The target was a YdaS family helix-turn-helix protein from *Acetobacter orientalis*.

Target sequence: MAFIALMIKPDLKRIIDLAGGRKAVADRLGVSVQAIGQWKSVPALRVCVVSEMAGLLPHQIRPDVFPAPTQQKGEAA

Starting antibody Fv, numbered sequentially along each chain: VH: QVQLQQPGAELVKPGASVKLSCKASGYTFAYYYTNWVKQRPGQGLEWIGNIFPYMGYTHYNEKFKNKATLTVDTSSSTAYMQLSSLTSDDSAVYYCANLNVNFAYWGQGTLVTVSA VL: DIVMTQAAPSVPVTPGESVSISCRSSKSLLRSDGNSLLYWFLQRPGQSPQLLIYRASNRDSGVPDRFSGSGSGTAFTLRISRVEAEDVGVYYCLQLYAAPDTFGAGTKLELK

Modelled complex:
Amino acid sequence: MAFIALMIKPDLKRIIDLAGGRKAVADRLGVSVQAIGQWKSVPALRVCVVSEMAGLLPHQIRPDVFPAPTQQKGEAA
Amino acid sequence: QVQLQQPGAELVKPGASVKLSCKASGYTFAYYYTNWVKQRPGQGLEWIGNIFPYMGYTHYNEKFKNKATLTVDTSSSTAYMQLSSLTSDDSAVYYCANLNVNFAYWGQGTLVTVSA
Amino acid sequence: DIVMTQAAPSVPVTPGESVSISCRSSKSLLRSDGNSLLYWFLQRPGQSPQLLIYRASNRDSGVPDRFSGSGSGTAFTLRISRVEAEDVGVYYCLQLYAAPDTFGAGTKLELK
Repeated sequence: MAFIALMIKPDLKRIIDLAGGRKAVADRLGVSVQAIGQWKSVPALRVCVVSEMAGLLPHQIRPDVFPAPTQQKGEAA
Repeated sequence: QVQLQQPGAELVKPGASVKLSCKASGYTFAYYYTNWVKQRPGQGLEWIGNIFPYMGYTHYNEKFKNKATLTVDTSSSTAYMQLSSLTSDDSAVYYCANLNVNFAYWGQGTLVTVSA
Repeated sequence: DIVMTQAAPSVPVTPGESVSISCRSSKSLLRSDGNSLLYWFLQRPGQSPQLLIYRASNRDSGVPDRFSGSGSGTAFTLRISRVEAEDVGVYYCLQLYAAPDTFGAGTKLELK
């Protein structure tokens, strides 16, 4: 089932790579590269910045914290 | 069609406060930063700060930390900036903008005139 | 803070000429994915800024192909081929690499 596969936790390494790498994320956040390296997931406080850098929506990074948008994406199309 | 709607002008007195509005449409307001930018007449653009509506998280340019307060009302998709203790140096056009790594959308700006 | 420098405050141009506008950053804007987070805007008289170029070299939708961005790291150029009257205004660079977001001081394009 495609839906079950989409329930897999987002890949942290892929998200950081899309955001431009550890150094870029560290520079944007004003933290050390070492601090980024200790993440097991993007901290909820940091998702808003990381999602912008990665070109993702927040729920694609931490779906446990950010619900998918409540509006139907295709209704205006 | 992304839109950021701002009132055209505000006339205010020195020492007062003003609350500027920015109504967003055409995108998921809760999940994108709303940025605020100042432009004095004939001058360049200065970033004031931004707010992430879903969590209410704010970031401020240090220059504006004691001048501007950013808030949102997510139910109406509206961002606000309150400017306090107004002086003539605060007379400017104030833009709201959705500034993103892949796009940018700007409001039309609100002209704030601080006059006795 | 990353300082953005546009050395030329104004550039006079004759319609039909090509022009280049420079922007330099005090720190590299280059991410490991090869993108430099440098943005070009045009502000026409009496209007809000309009995005022209995102991530140094990508034209925004609807922007004529006579506008092109180049450069990487700390040095960037906006080139306008065959300048038209509608291109008059102030050109700003913006970096989104590190907070706080910072603009260059602007370069005014004026027709002779």

All structures and binding outcomes described here were computed, and none was measured.

## Round 1: heavy-chain T28D

Heavy-chain T28, in CDR-H1, rested against target P69. With aspartate there, the design was expected to be a much weaker binder, and the edit was dropped. No reliable pose emerged, so a penalty for placing charge against the nonpolar proline ring is only a possible explanation.

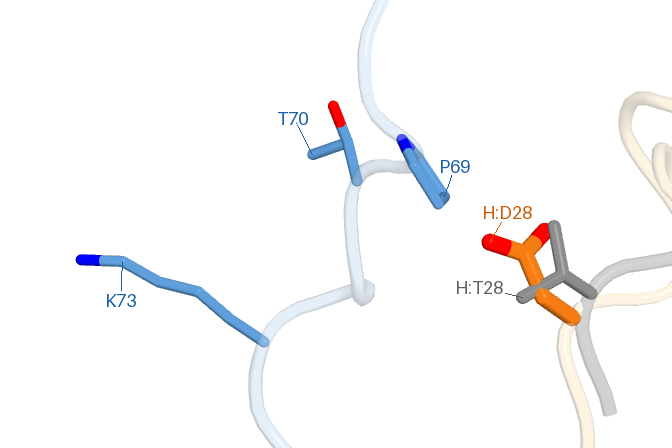
Heavy-chain T28D near target P69, T70 and K73, with the old side chain gray, the new one orange and target residues blue. The close-ups each come from a single predicted structure, whose polar contacts are dashed; a bond that most other predictions lack is treated as absent in the text.

## Round 2: heavy-chain M55I + light-chain L96R

Heavy-chain M55 (CDR-H2) lay against target F66, and the backbone of light-chain L96 (CDR-L3) hydrogen-bonded to target R28. The pair of edits was predicted to boost binding and entered the baseline.

The new arginine formed a salt bridge with target E52, despite sitting near the positive target R28. The isoleucine only grazed target L45, C48 and F66. Light-chain D33 gained contact with target G20, while heavy-chain V101 and light-chain R31 and S32 gave up contacts. The salt bridge may have outweighed these losses, but neither edit was tested alone.

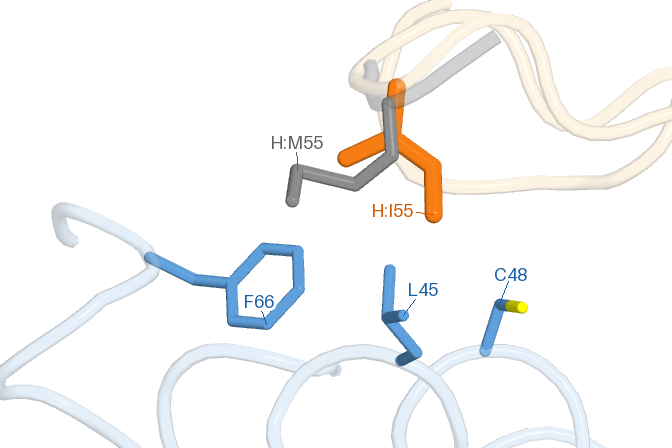
Heavy-chain M55I with target L45, C48 and F66.

## Round 3: heavy-chain Y31D

Heavy-chain Y31 (CDR-H1) contacted target P58, F66 and P69 and hydrogen-bonded to the backbone of target P67. The modelled interaction got far weaker with aspartate. The complex could not be placed with confidence, but a short, charged side chain is probably a poor substitute for a ring on this nonpolar patch.

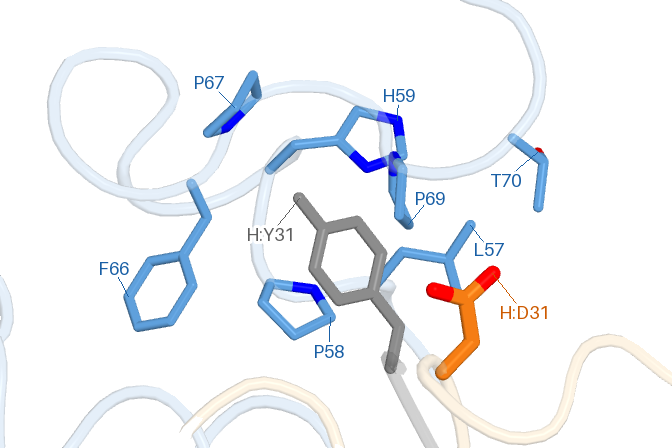
Heavy-chain Y31D among target P58, F66, P67 and P69.

## Round 4: light-chain Y97L

Light-chain Y97 (CDR-L3) hydrogen-bonded to target D27 and, through its backbone, to target R28. Leucine was predicted to be tolerated, without a gain, so the baseline stood. It only brushed target R28, while light-chain R31 recovered a hydrogen bond to the backbone of target L18. The tyrosine's bonds either added little or were compensated.

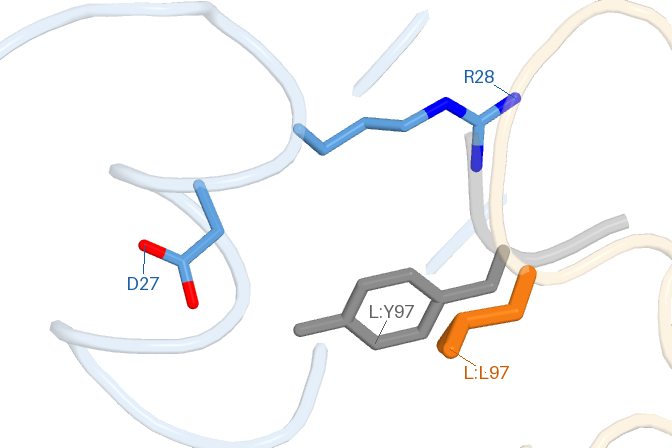
Light-chain Y97L beside target D27 and R28.

## Round 5: heavy-chain Y33F

This edit removed the hydroxyl from heavy-chain Y33 (CDR-H1), which sat against target C48 and E52. The result was expected to be a much stronger binder and became the baseline.

Phenylalanine kept those contacts and added target V49. Heavy-chain I55 settled onto target F66, heavy-chain Y57 reached target V49, and light-chain R31 bonded to the backbone of target L18. Burying a hydroxyl without a good partner is costly, so its removal probably let the ring and its neighbours seat better.

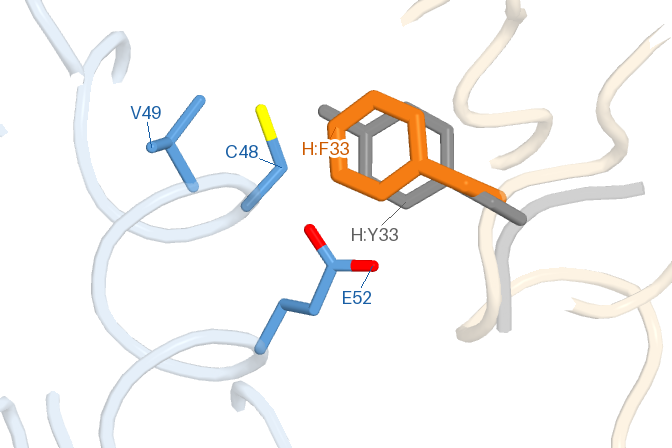
Heavy-chain Y33F with target C48, V49 and E52.

## Round 6: heavy-chain L99K + light-chain R31K

Heavy-chain L99 (CDR-H3) scarcely reached target E52. Light-chain R31 (CDR-L1) hydrogen-bonded to the target backbone at L18, A19 and M53 and lay across target A19, G20 and A24. Together, the lysines were predicted to be highly damaging.

Light-chain K31 kept the bonds to target L18 and M53 but not A19, and heavy-chain K99 made no salt bridge. The pose shifted, and despite some new contacts, heavy-chain Y31 lost its hold on target P58, F66 and P67. That disruption may explain the loss, though it cannot be assigned to either edit.

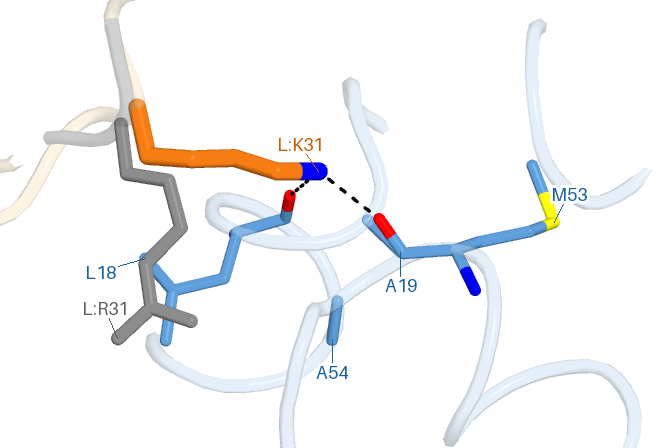
Light-chain R31K near target L18, A19 and M53, with the old binder laid onto the new pose.

## Round 7: heavy-chain Y31H

Heavy-chain Y31 now covered target P58, F66, P67 and P69, still bonding to the P67 backbone. Histidine was predicted to diminish binding. It retained only target P58, and heavy-chain Y32 came away from target L57. The smaller, more polar ring apparently could not span the patch.

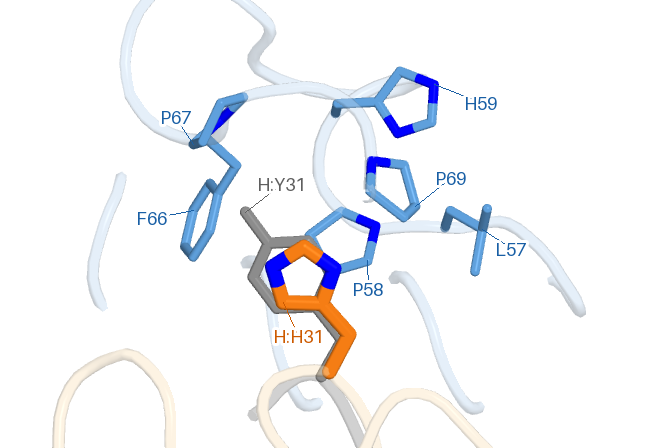
Heavy-chain Y31H with target P58, F66, P67 and P69.

## Round 8: heavy-chain F33R

The ring of heavy-chain F33 lay on target C48, V49 and E52. With arginine, the modelled interaction got weaker. The new residue kept target C48 and formed a salt bridge with E52, but lost V49 and approached the positive target R28. Heavy-chain I55 and Y57 also lost contacts. The ion pair probably could not repay the poorer packing and charge repulsion.

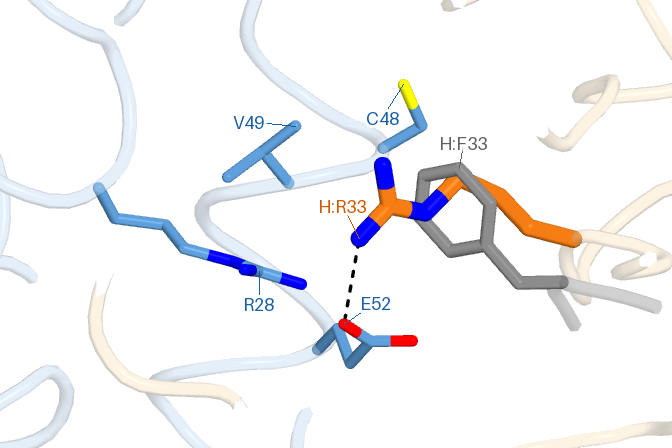
Heavy-chain F33R among target R28, C48, V49 and E52.

## Round 9: heavy-chain Y54L

Heavy-chain Y54 (CDR-H2) leaned on target F66 and P67. The leucine variant was expected to be a weaker binder. Leucine reached only target F66, while heavy-chain Y31 and Y32 lost target F66 and L57, respectively. The broad ring may both cover the proline and brace the neighbouring loop.

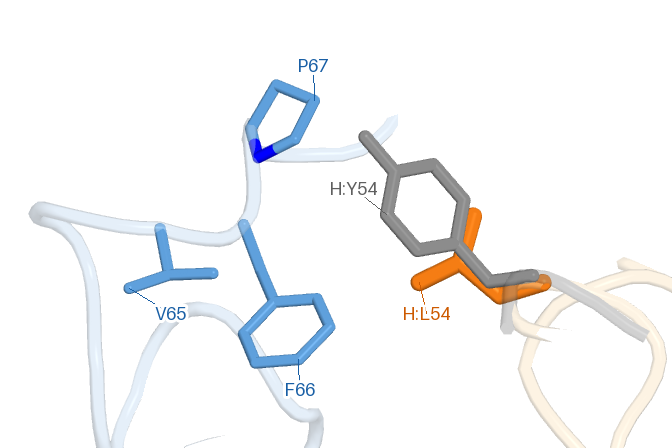
Heavy-chain Y54L beside target V65, F66 and P67.

## Round 10: light-chain A98W

Light-chain A98 (CDR-L3) made only glancing contact with target D27 and R28. Tryptophan left the modelled interaction about the same and was not kept. It pressed against target D27, and its backbone bonded to target R28. These gains may have been offset as heavy-chain Y57 lost target V49 and light-chain D33 lost target G20.

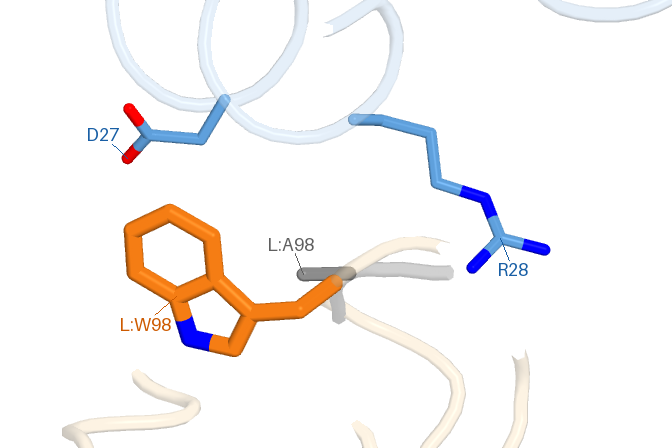
Light-chain A98W with target D27 and R28.

## Round 11: heavy-chain F103L

Heavy-chain F103 (CDR-H3) had no consistent contact with the target. Replacing it with leucine was predicted to be damaging. Leucine grazed target G74, and heavy-chain I55 gained target L45, neither of which explains the result. The phenylalanine may instead support the loop or the pairing of the antibody chains.

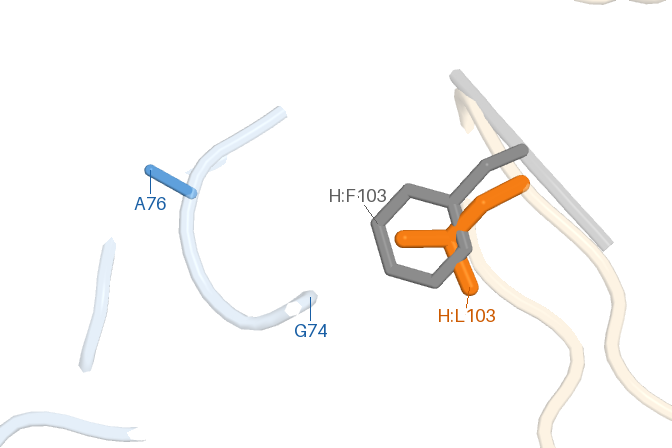
Heavy-chain F103L with target G74 and A76.

## Round 12: heavy-chain F33W + F52Y

Heavy-chain F33 contacted target C48, V49 and E52, and heavy-chain F52 (CDR-H2) touched target C48 and P58. Enlarging both was predicted to diminish binding.

Tryptophan kept the old contacts and added a hydrogen bond to the backbone of target C48. However, the new tyrosine lost target P58, and heavy-chain Y57 lost target V49. Extra bulk or polarity may fit poorly here, though the edits' effects were not separated.

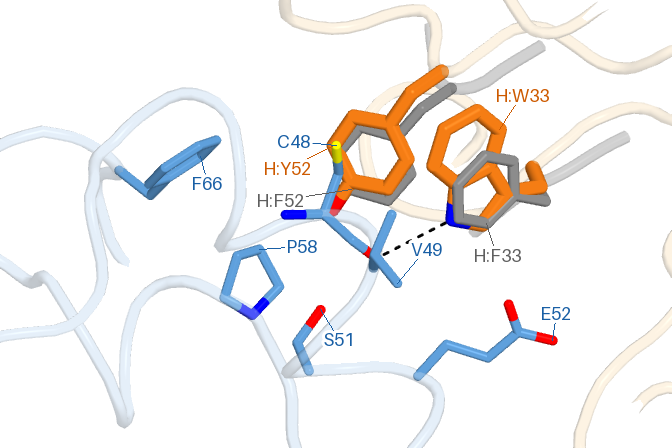
Heavy-chain F33W + F52Y around target C48, V49, E52 and P58.

## Round 13: light-chain R31V + D33T

In CDR-L1, light-chain R31 bonded to the target backbone at L18, A19 and M53, and light-chain D33 rested on target G20. The pair was predicted to be tolerated, and the baseline stayed.

Valine lost the hydrogen bonds but still touched target G20 and A24, while threonine skimmed target D17, L18 and G20. Light-chain S32 gained a bond to the backbone of target G21. The arginine's network thus appeared replaceable in this combination, suggesting that its disruption alone did not explain round 6.

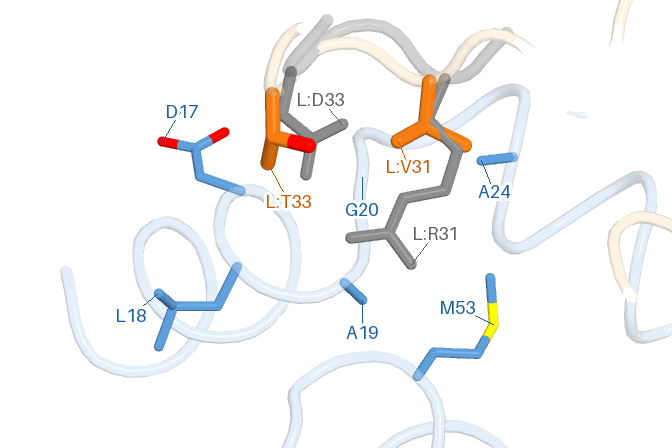
Light-chain R31V + D33T near target D17, L18, A19, G20, A24 and M53.

## Round 14: heavy-chain Y54W + F103I

Heavy-chain Y54 covered target F66 and P67, whereas heavy-chain F103 had no lasting target contact. The modelled interaction got weaker with both replaced. Tryptophan kept the same partners and isoleucine found no steady one, so the contacts offered no explanation. Round 11 makes loss of the phenylalanine a plausible cause, without clearing the tryptophan.

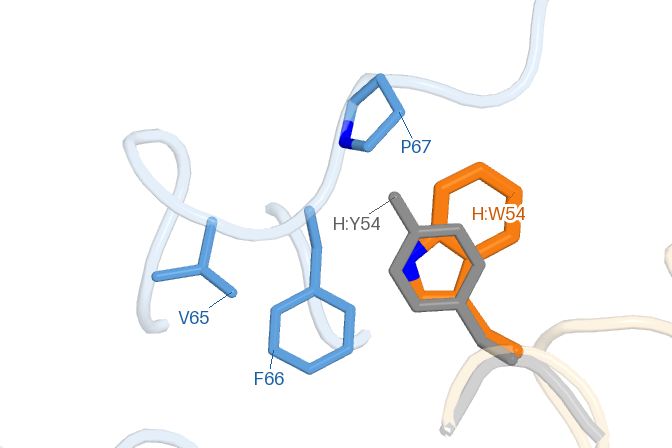
Heavy-chain Y54W beside target V65, F66 and P67.

## Round 15: heavy-chain Y27K + light-chain Y97I

Heavy-chain Y27 (CDR-H1) made no stable target contact, while light-chain Y97 lay on target A24 and D27 and hydrogen-bonded to the latter. This variant was expected to be a far weaker binder.

Lysine just reached target P69 and T70, and isoleucine brushed target R28. Light-chain D101 lost its salt bridge with target R28, and light-chain S32 its backbone bond with target G20. Because leucine had been tolerated at light-chain 97, isoleucine's branching or a destabilised CDR-H1 seems a likelier cause than loss of that ring.

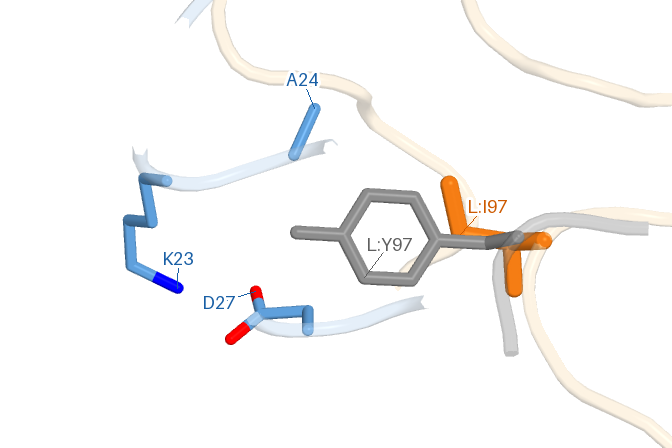
Light-chain Y97I with target K23, A24 and D27.

## Round 16: heavy-chain Y57L

Heavy-chain Y57 (CDR-H2) touched target C48 and V49. Predicted binding was essentially unchanged with leucine, which was not adopted. Leucine kept target C48, heavy-chain I55 joined it there, and heavy-chain F33 lost target E52. A smaller nonpolar side chain seemed sufficient.

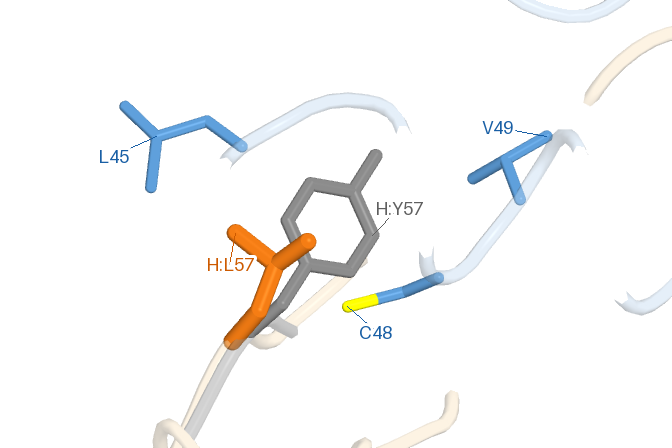
Heavy-chain Y57L near target L45, C48 and V49.

## Round 17: light-chain S32R

Light-chain S32 (CDR-L1) shared a backbone-to-backbone hydrogen bond with target G20. Arginine was predicted to be tolerated but not advantageous, so serine stayed. The bond survived, and a salt bridge formed with target D17. Such pairs often gain little when water competes for the charges, which may have applied here.

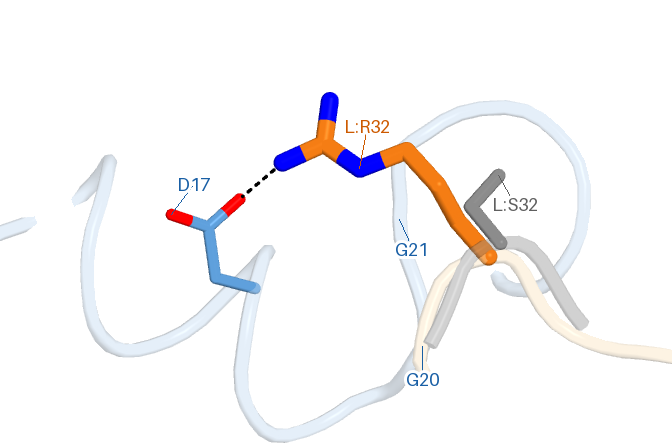
Light-chain S32R with target D17, G20 and G21.

## The best design

The best design carried heavy-chain Y33F + M55I and light-chain L96R. It was expected to be a much stronger binder than the start, and its interface was modelled with confidence.

Final sequence: VH: QVQLQQPGAELVKPGASVKLSCKASGYTFAYYFTNWVKQRPGQGLEWIGNIFPYIGYTHYNEKFKNKATLTVDTSSSTAYMQLSSLTSDDSAVYYCANLNVNFAYWGQGTLVTVSA VL: DIVMTQAAPSVPVTPGESVSISCRSSKSLLRSDGNSLLYWFLQRPGQSPQLLIYRASNRDSGVPDRFSGSGSGTAFTLRISRVEAEDVGVYYCLQRYAAPDTFGAGTKLELK

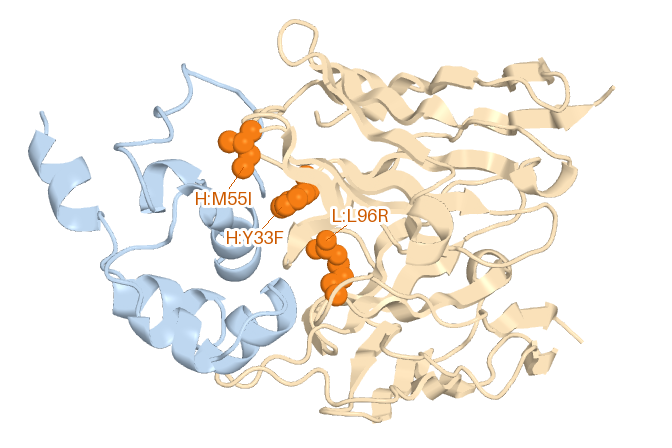
The final complex, with the target pale blue, the binder pale orange and the side chains changed from the start as orange spheres.

## What the predictions favored

The predictions favored heavy-chain aromatic rings on the target's nonpolar patches. Against target C48 and V49, heavy-chain 33 did best as phenylalanine, ahead of tyrosine or arginine, alongside heavy-chain F52. Around target P58, F66, P67 and P69, they favored tyrosine at heavy-chain 31 and 54 and threonine at heavy-chain 28.

The preferred design also paired light-chain R96 with target E52 and light-chain D101 with target R28, although neither salt bridge was tested alone. Heavy-chain 57 and light-chain 32, 97 and 98 each accepted a substitution without predicted gain, as did light-chain 31 and 33 together.

The predictions argued against aspartate at heavy-chain 28 or 31, smaller side chains at heavy-chain 31 or 54, enlarging heavy-chain 33 and 52 together, and replacing heavy-chain F103. The lysine-containing pairs of rounds 6 and 15 were also strongly disfavored. Overall, preserving close aromatic packing appeared more valuable than adding a hydrogen bond or salt bridge.